# Nanobody mutations at a helical face of an archaeal acylphosphatase

The nanobody covered one side of a helix on acylphosphatase from Candidatus Woesearchaeota archaeon, along with a strand and loops near the enzyme's C-terminus. This surface mixed tyrosines and leucines with lysines, whose long hydrocarbon stems end in a positive charge.

Target sequence: MITAQIIINGLVQGVSFRYYTKKTALSLGLTGFVKNLKDGSVEIVVRGNKDNINKLINWCKKGSEQAKVENVKIKEINLIEKFNLFEIRY

Starting nanobody: QVQLAESGGGLVQPGGSLRLSCSASGGDFSLFIMGWYRQAPGKQRELVASILPGPSRITNYADSVKGRFTISRDNVEKRVYLEMNNLKPEDTAVYYCNAQDPDGDYWGQGTQVTVSS

A model of the two together, with the target as the first chain:
């Protein structure tokens, strides 16, 4: 079990990115959240099996159909917050 | 325009049960991630349970309700349910139906659940 922060840059807001992230994360048994950041990027904080987090990361490199992903930054983090759900945060 | 209407709230004794229902109209129900949120006085709104569209029926529960609450959906009638068993005073809140599709999210007006002696 690991926790990762994923920052996605590009044309990634207003293109259903968060919806498909939530759908994908739940299908992979992952917990955490996805949110739009004020600078136009999308942040994901995700906890779960490392192989399944890597599958989510691979999905993020392409993103939703209308997304134009330019950069994906990944950082393994250690958070005190525990997640039992995956949700869209605002 | 998506509209959601909740029903089934009320006053119940500790240990009791309630079943919340939410009907959806408009939009494409087959795309909706359906969920129940709740908000107690003075607290932030929190996700209680959600259920993915499609045949997989993948569900997602807050730890505080796991084993006591069950979310389900009826794609023919375009409804989502929350069966709440073994209710506790801390479950007292306004419960909101939520639908999320690729374009955004939609909310019902809420139904009050009160768990008290």
């Amino acid at each position: 079990m690991i926790t990762a922060q994923i920052i996605i840059n590009g044309l990634v807001q207003g293109v259903s990115f968060r919806y498909y992230t939530k759908k994908t994360a739940l299908s992979l048994g992952l917990t955490g959240f996805v949110k739009n950041l004020k600078d136009g990027s999308v942040e994901i904080v995700v906890r779960g099996n490392k192989d399944n987090i890597n599958k989510l990361i691979n999905w993020c490199k392409k993103g939703s159909e209308q997304a134009k992903v330019e950069n994906v930054k990944i950082k393994e983090i250690n958070l005190i917050e525990k997640f039992n759900l995956f949700e869209i945060r605002y | 325009q998506v509209q959601l209407a909740e029903s089934g709230g009320g006053l119940v004794q500790p240990g009791g049960s309630l079943r919340l229902s939410c009907s959806a109209s408009g939009g494409d129900f087959s795309l909706f991630i359906m969920g129940w949120y709740r908000q107690a006085p003075g607290k932030q709104r929190e996700l209680v349970a959600s259920i993915l569209p499609g045949p997989s029926r993948i569900t997602n529960y807050a730890d505080s309700v796991k084993g006591r609450f069950t979310i389900s959906r009826d794609n023919v009638e375009k409804r989502v349910y929350l069966e709440m068993n073994n209710l506790k005073p801390e479950d007292t809140a306004v419960y909101y139906c939520n639908a999320q599709d690729p374009d955004g999210d939609y909310w019902g007006q809420g139904t009050q659940v009160t768990v008290s002696s």

All structures and mutation effects were inferred from computed models of the complex, and none was measured. Residues are numbered sequentially along each chain, without an antibody numbering scheme.

## Pro102→Phe

The Pro102→Phe variant behaved, in prediction, as a far weaker binder than the starting design. In CDR3, Pro102 had rested against target Tyr19 and Tyr20 and made a backbone hydrogen bond to target Ser16. With phenylalanine, the nanobody could not be placed reliably. Proline's compact, rigid ring may have held the loop in a shape that suited those tyrosines.

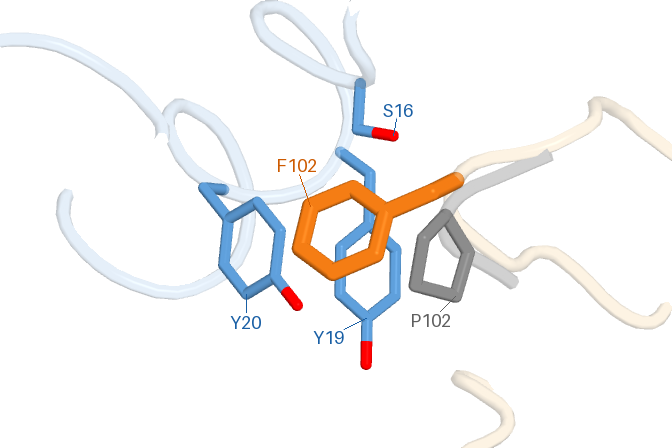
Pro102→Phe is laid onto the earlier pose, with the old side chain gray, the new one orange, and target Ser16, Tyr19 and Tyr20 blue. In every panel, a dashed line is a polar contact in that particular model; a bond that most other predictions lack is treated as absent in the text.

## Ile33→Val and Pro53→Gln

Introducing Ile33→Val and Pro53→Gln brought a steep decline in predicted binding. Ile33 in CDR1 had lain across target Tyr19, Lys22 and Lys23, and Pro53 in CDR2 had also met that last lysine. No dependable pose emerged. Shortening the isoleucine or making the proline site polar and flexible could each have loosened the fit to the helix.

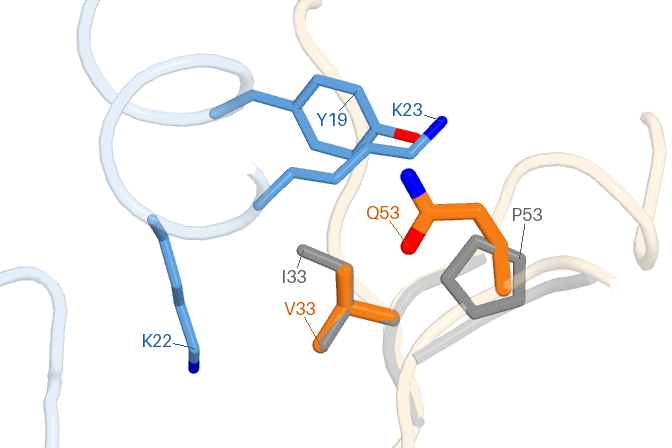
Ile33→Val and Pro53→Gln are overlaid on the earlier pose beside target Tyr19, Lys22 and Lys23.

## Asp101→Gly and Pro102→Asn

Against the starting design, still the best so far, Asp101→Gly with Pro102→Asn was predicted to make a far poorer binder. Asp101 had only grazed target Tyr19, whereas Pro102 had engaged it closely. The complex became uncertain, perhaps because both replacements gave the CDR3 backbone more freedom.

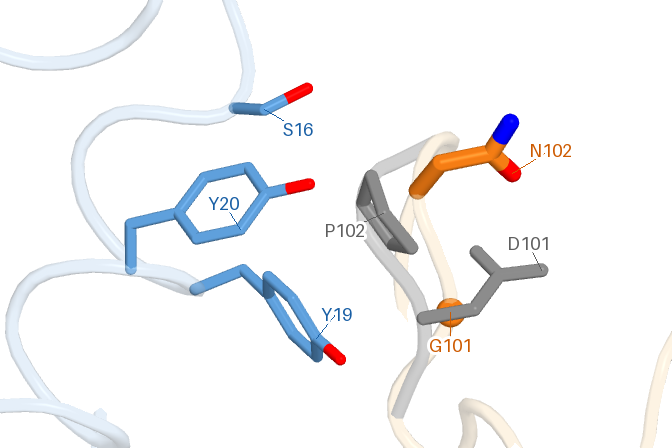
Asp101→Gly and Pro102→Asn are superimposed on the earlier pose near target Ser16, Tyr19 and Tyr20.

## Ser50→Thr and Arg57→Gly

Ser50→Thr with Arg57→Gly appeared to leave predicted affinity far higher, and both CDR2 mutations were carried forward. Ser50 had scarcely reached target Leu26, but threonine nestled against it, plausibly by offering an extra methyl group to the nonpolar leucine. Binder position 57 had no lasting target contact before or after, so any contribution from glycine was probably indirect.

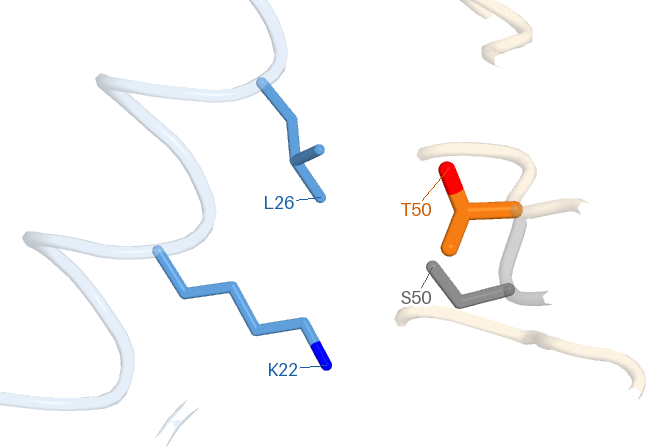
Ser50→Thr is shown with target Lys22 and Leu26.

## Leu31→Lys and Asp103→Tyr

The variant with Leu31→Lys and Asp103→Tyr was modelled as an improved binder and became the best design so far. Lys31 in CDR1 kept leucine's backbone hydrogen bond to target Tyr19, and position 103 in CDR3 made no persistent contact in either form. Binder Pro102 lost its contact with target Tyr20. These contacts did not explain the gain.

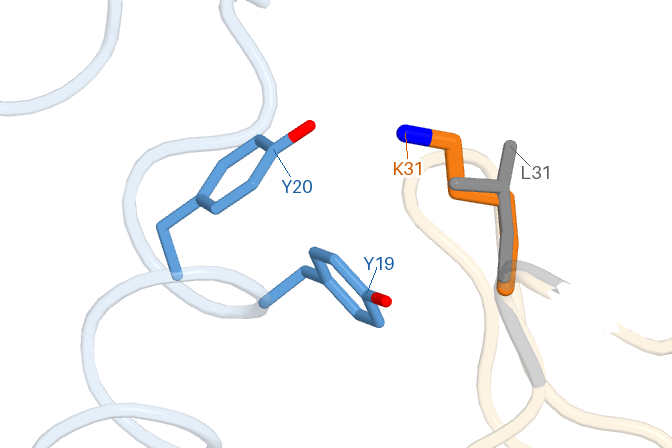
Leu31→Lys is shown beside target Tyr19 and Tyr20.

## Ile58→Ser and Pro102→Leu

With Ile58→Ser and Pro102→Leu came a large fall in predicted binding, and neither was kept. In CDR2, the short serine gave up isoleucine's contact with target Ser27. Leu102 lay against target Tyr19 and Tyr20 but lacked proline's backbone hydrogen bond to target Ser16. Binder Pro53 regained a contact with target Lys23. Either loss may have outweighed the added packing.

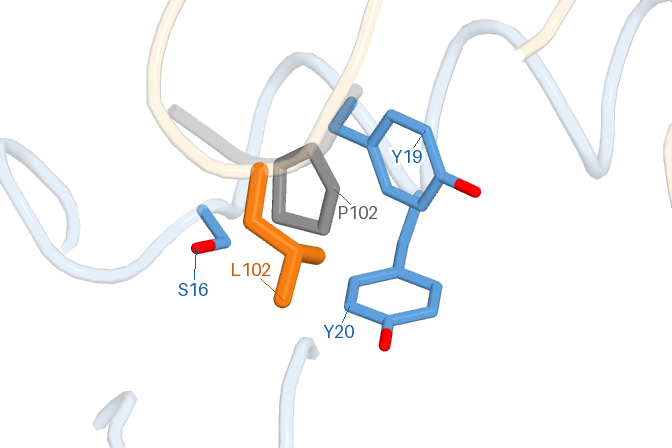
Pro102→Leu is shown with target Ser16, Tyr19 and Tyr20.

## Asn98→His

Against the best design so far, Asn98→His was predicted to make a better binder, and it was retained. This CDR3 residue only brushed target Lys22, whether asparagine or histidine. The gain belonged to this one mutation, but the contacts offered no reason for it.

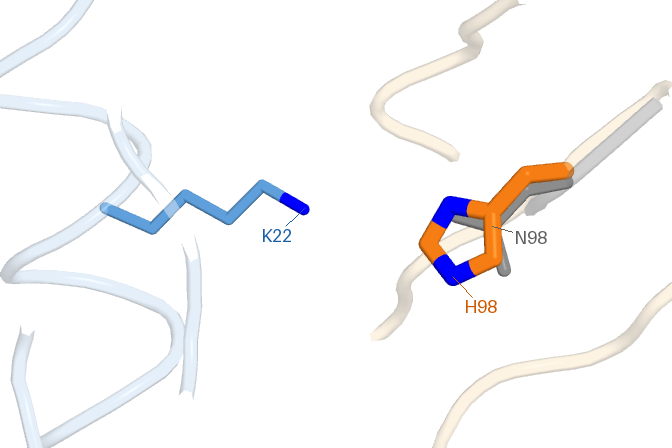
Asn98→His is shown next to target Lys22.

## Leu52→Ala and Pro102→Leu

Leu52→Ala with Pro102→Leu seemed to leave computed affinity far lower, and the pair was dropped. Leu52 in CDR2 had spanned target Lys23, Leu26 and Ser27, of which alanine reached only the serine. The nanobody adopted a different pose. Its residue 102 left target Ser16 and Tyr19 for Lys22, Lys23 and Leu26, with a backbone hydrogen bond to Lys22. Altering two helix contacts at once may have let it shift.

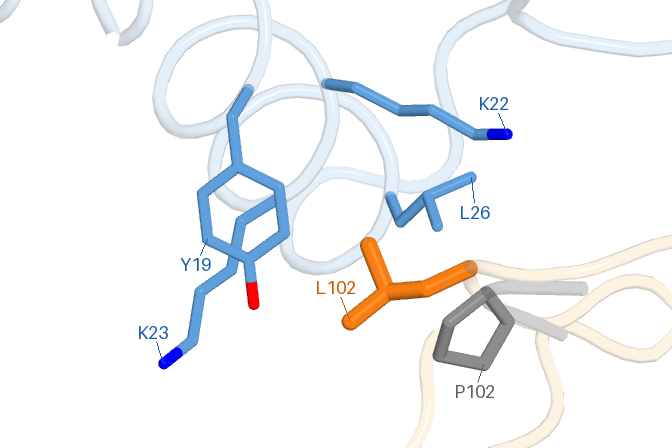
Pro102→Leu is shown near target Tyr19, Lys22, Lys23 and Leu26, with the old binder laid onto the new pose.

## Leu52→Tyr and Pro102→Phe

The variant carrying Leu52→Tyr and Pro102→Phe was predicted to be severely compromised and was set aside. It gave no trustworthy pose from which to read new contacts. Aromatic rings may have been too bulky where leucine and proline had fitted the helix, although Pro102→Phe alone had already been very damaging, leaving tyrosine's part unclear.

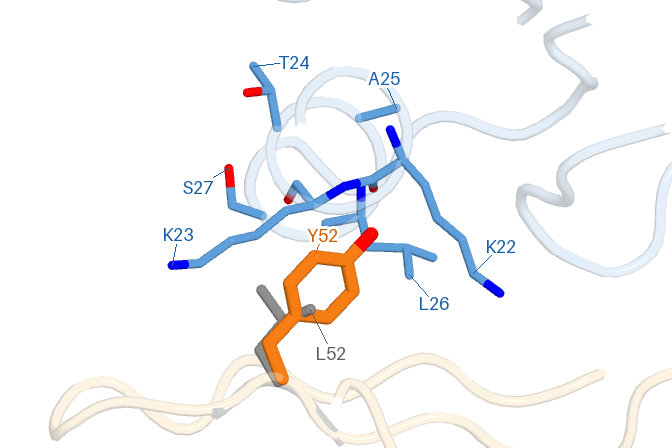
Leu52→Tyr is laid onto the earlier pose beside target Lys22, Lys23, Thr24, Ala25, Leu26 and Ser27.

## Leu52→Asp

Introducing Leu52→Asp produced a decline in predicted binding, so leucine stayed. Aspartate formed a salt bridge with target Lys23 but surrendered the packing against that lysine and target Leu26 and Ser27. Charged groups must shed water to pair, and this bridge probably repaid less than the nonpolar contact it replaced.

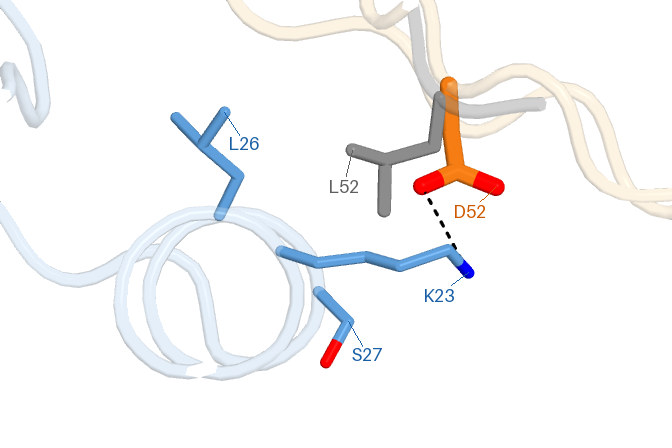
Leu52→Asp is shown with target Lys23, Leu26 and Ser27.

## Thr50→Ser

Compared with the best design so far, Thr50→Ser was predicted to give a poorer binder, and threonine remained. Close contact with target Leu26 dwindled to glancing touches on it and target Leu85. Because binder Gly57 was unchanged, this reversal isolated threonine's methyl group and supported its role in the earlier gain.

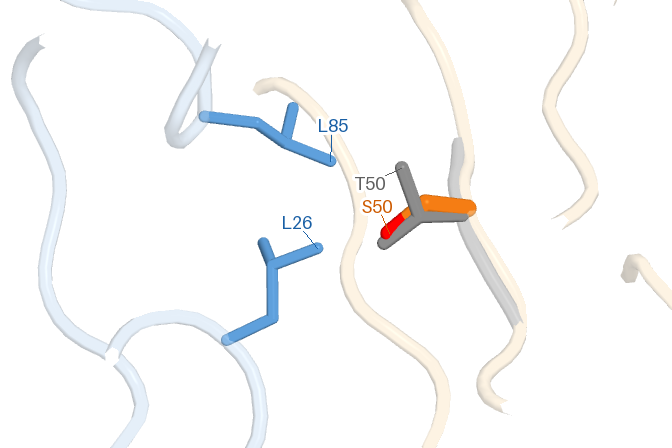
Thr50→Ser is shown beside target Leu26 and Leu85.

## Lys31→Met and Thr50→Ile

Lys31→Met with Thr50→Ile appeared to leave modelled affinity much lower, and neither was adopted. Met31 kept the backbone hydrogen bond to target Tyr19 and added packing there, while Ile50 reached target Leu85 as well as Leu26. However, binder framework residue Glu46 lost its hydrogen bond to target Asn84. The extra local contact may have come at the expense of the wider fit.

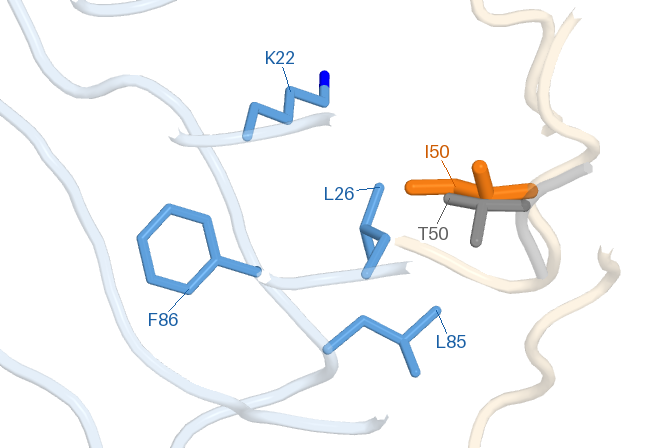
Thr50→Ile is shown with target Lys22, Leu26, Leu85 and Phe86.

## Ile58→Leu and Asp105→Tyr

The variant with Ile58→Leu and Asp105→Tyr behaved as a far weaker binder in the predictions and went no further. Ile58 had leaned on target Ser27, while Asp105 in CDR3 by now only skimmed target Tyr90. Without a reliable pose, the effect of leucine's different branching could not be separated from that of the new ring.

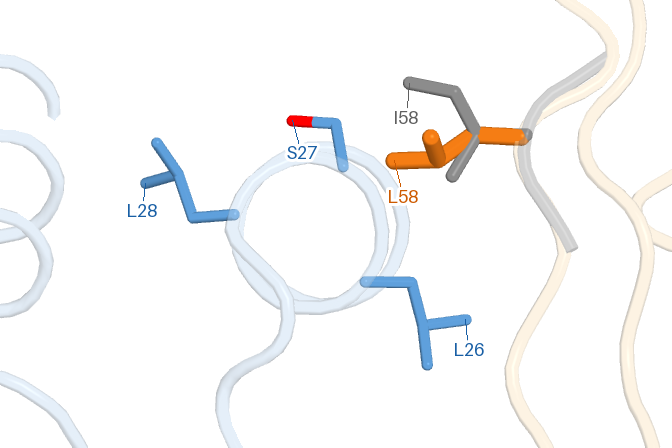
Ile58→Leu is overlaid on the earlier pose near target Leu26, Ser27 and Leu28.

## Thr50→Ser and Leu52→Phe

Combining Thr50→Ser and Leu52→Phe brought a sharp drop in predicted binding, and both were discarded. The two original residues had shared target Leu26, and the variant found no convincing placement. Since Thr50→Ser alone had cost less, phenylalanine probably added to the damage, its flat ring fitting the helix less well than leucine.

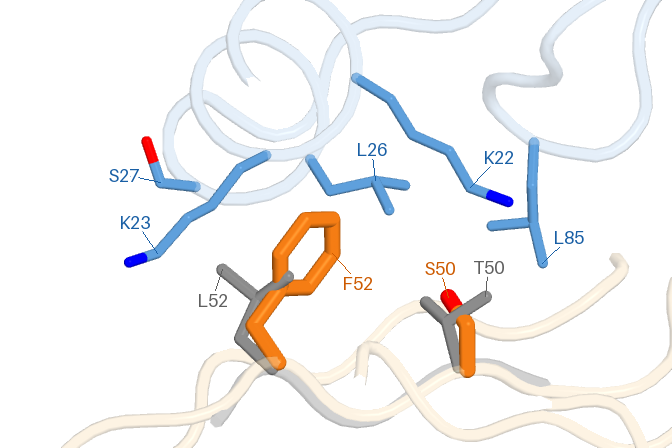
Thr50→Ser and Leu52→Phe are laid onto the earlier pose with target Lys22, Lys23, Leu26, Ser27 and Leu85.

## Ile33→Met and Ile58→Phe

Against the best design so far, Ile33→Met with Ile58→Phe was predicted to make a far poorer binder, so both isoleucines stayed. Met33 still met target Tyr19, Lys22 and Lys23, and Phe58 touched target Leu26 in addition to Ser27. The contacts did not account for the loss, though isoleucine's stiff, branched shape may have mattered at either site.

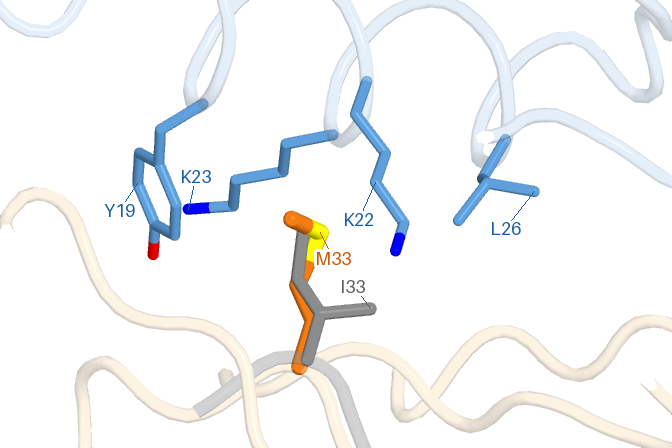
Ile33→Met is shown with target Tyr19, Lys22, Lys23 and Leu26.

## Thr50→Ser and Gln100→Asp

Thr50→Ser with Gln100→Asp seemed to leave predicted affinity lower, and the pair was not kept. Ser50 again only grazed target Leu26 and Leu85. In CDR3, Gln100 had come to rest against target Ile88, whereas aspartate formed a salt bridge with target Lys22. The outcome resembled that of Thr50→Ser alone, so the bridge offered no evident rescue.

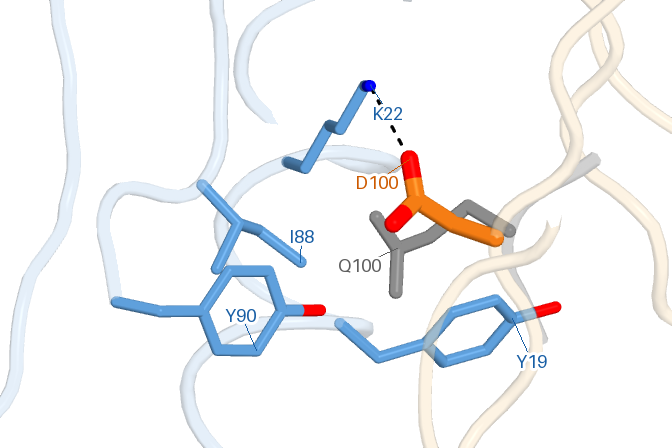
Gln100→Asp is shown among target Tyr19, Lys22, Ile88 and Tyr90.

## Asp101→Glu

The Asp101→Glu variant was predicted to bind about as well as the best design so far and did not replace it. Both acids made only marginal contact with target Tyr19, so lengthening the side chain while keeping its charge probably changed little.

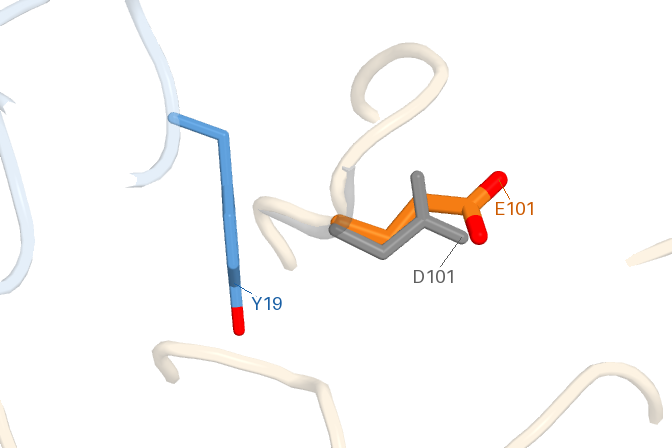
Asp101→Glu is shown beside target Tyr19.

## The best design and what the target favored

The best design overall was: QVQLAESGGGLVQPGGSLRLSCSASGGDFSKFIMGWYRQAPGKQRELVATILPGPSGITNYADSVKGRFTISRDNVEKRVYLEMNNLKPEDTAVYYCHAQDPYGDYWGQGTQVTVSS

It carried Leu31→Lys, Ser50→Thr, Arg57→Gly, Asn98→His and Asp103→Tyr. Its interface was modelled with confidence, and its predicted binding was far better than that of the starting nanobody.

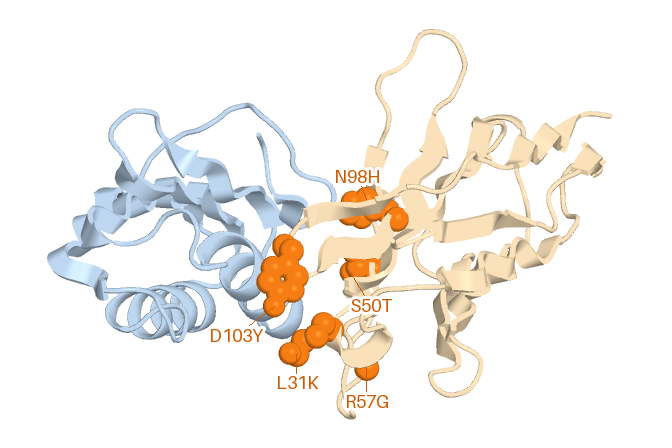
The final complex is shown with the target pale blue, the binder pale orange, and side chains that differ from the start as orange spheres.

The predictions favored moderately sized, largely nonpolar side chains along the target helix. Binder Ile33 covered target Tyr19, Lys22 and Lys23, while binder Thr50, Leu52 and Ile58 together covered target Lys23, Leu26 and Ser27. Binder Pro102 held target Ser16 and Tyr19. Single mutations supported threonine at 50, leucine at 52, proline at 102 and, for unclear reasons, histidine at 98. The case for the isoleucines, and for Lys31, Gly57 and Tyr103, rested on paired mutations.

The framework supplied further contacts that were never varied: binder Tyr37 and Glu46 hydrogen-bonded to target Glu87 and Asn84, respectively, binder Leu47 lay against target Leu85 and Glu87, and binder Asn60 bonded to the backbone of target Leu26.

The predictions disfavored every design that replaced binder Pro102 or Leu52, whether leucine gave way to a small, acidic or aromatic residue. Neither new salt bridge to the target's lysines came with an improvement, and several designs gained contacts yet fared much worse. What the predictions favored was a close fit to the helix from compact, branched side chains, with the CDR3 proline left in place.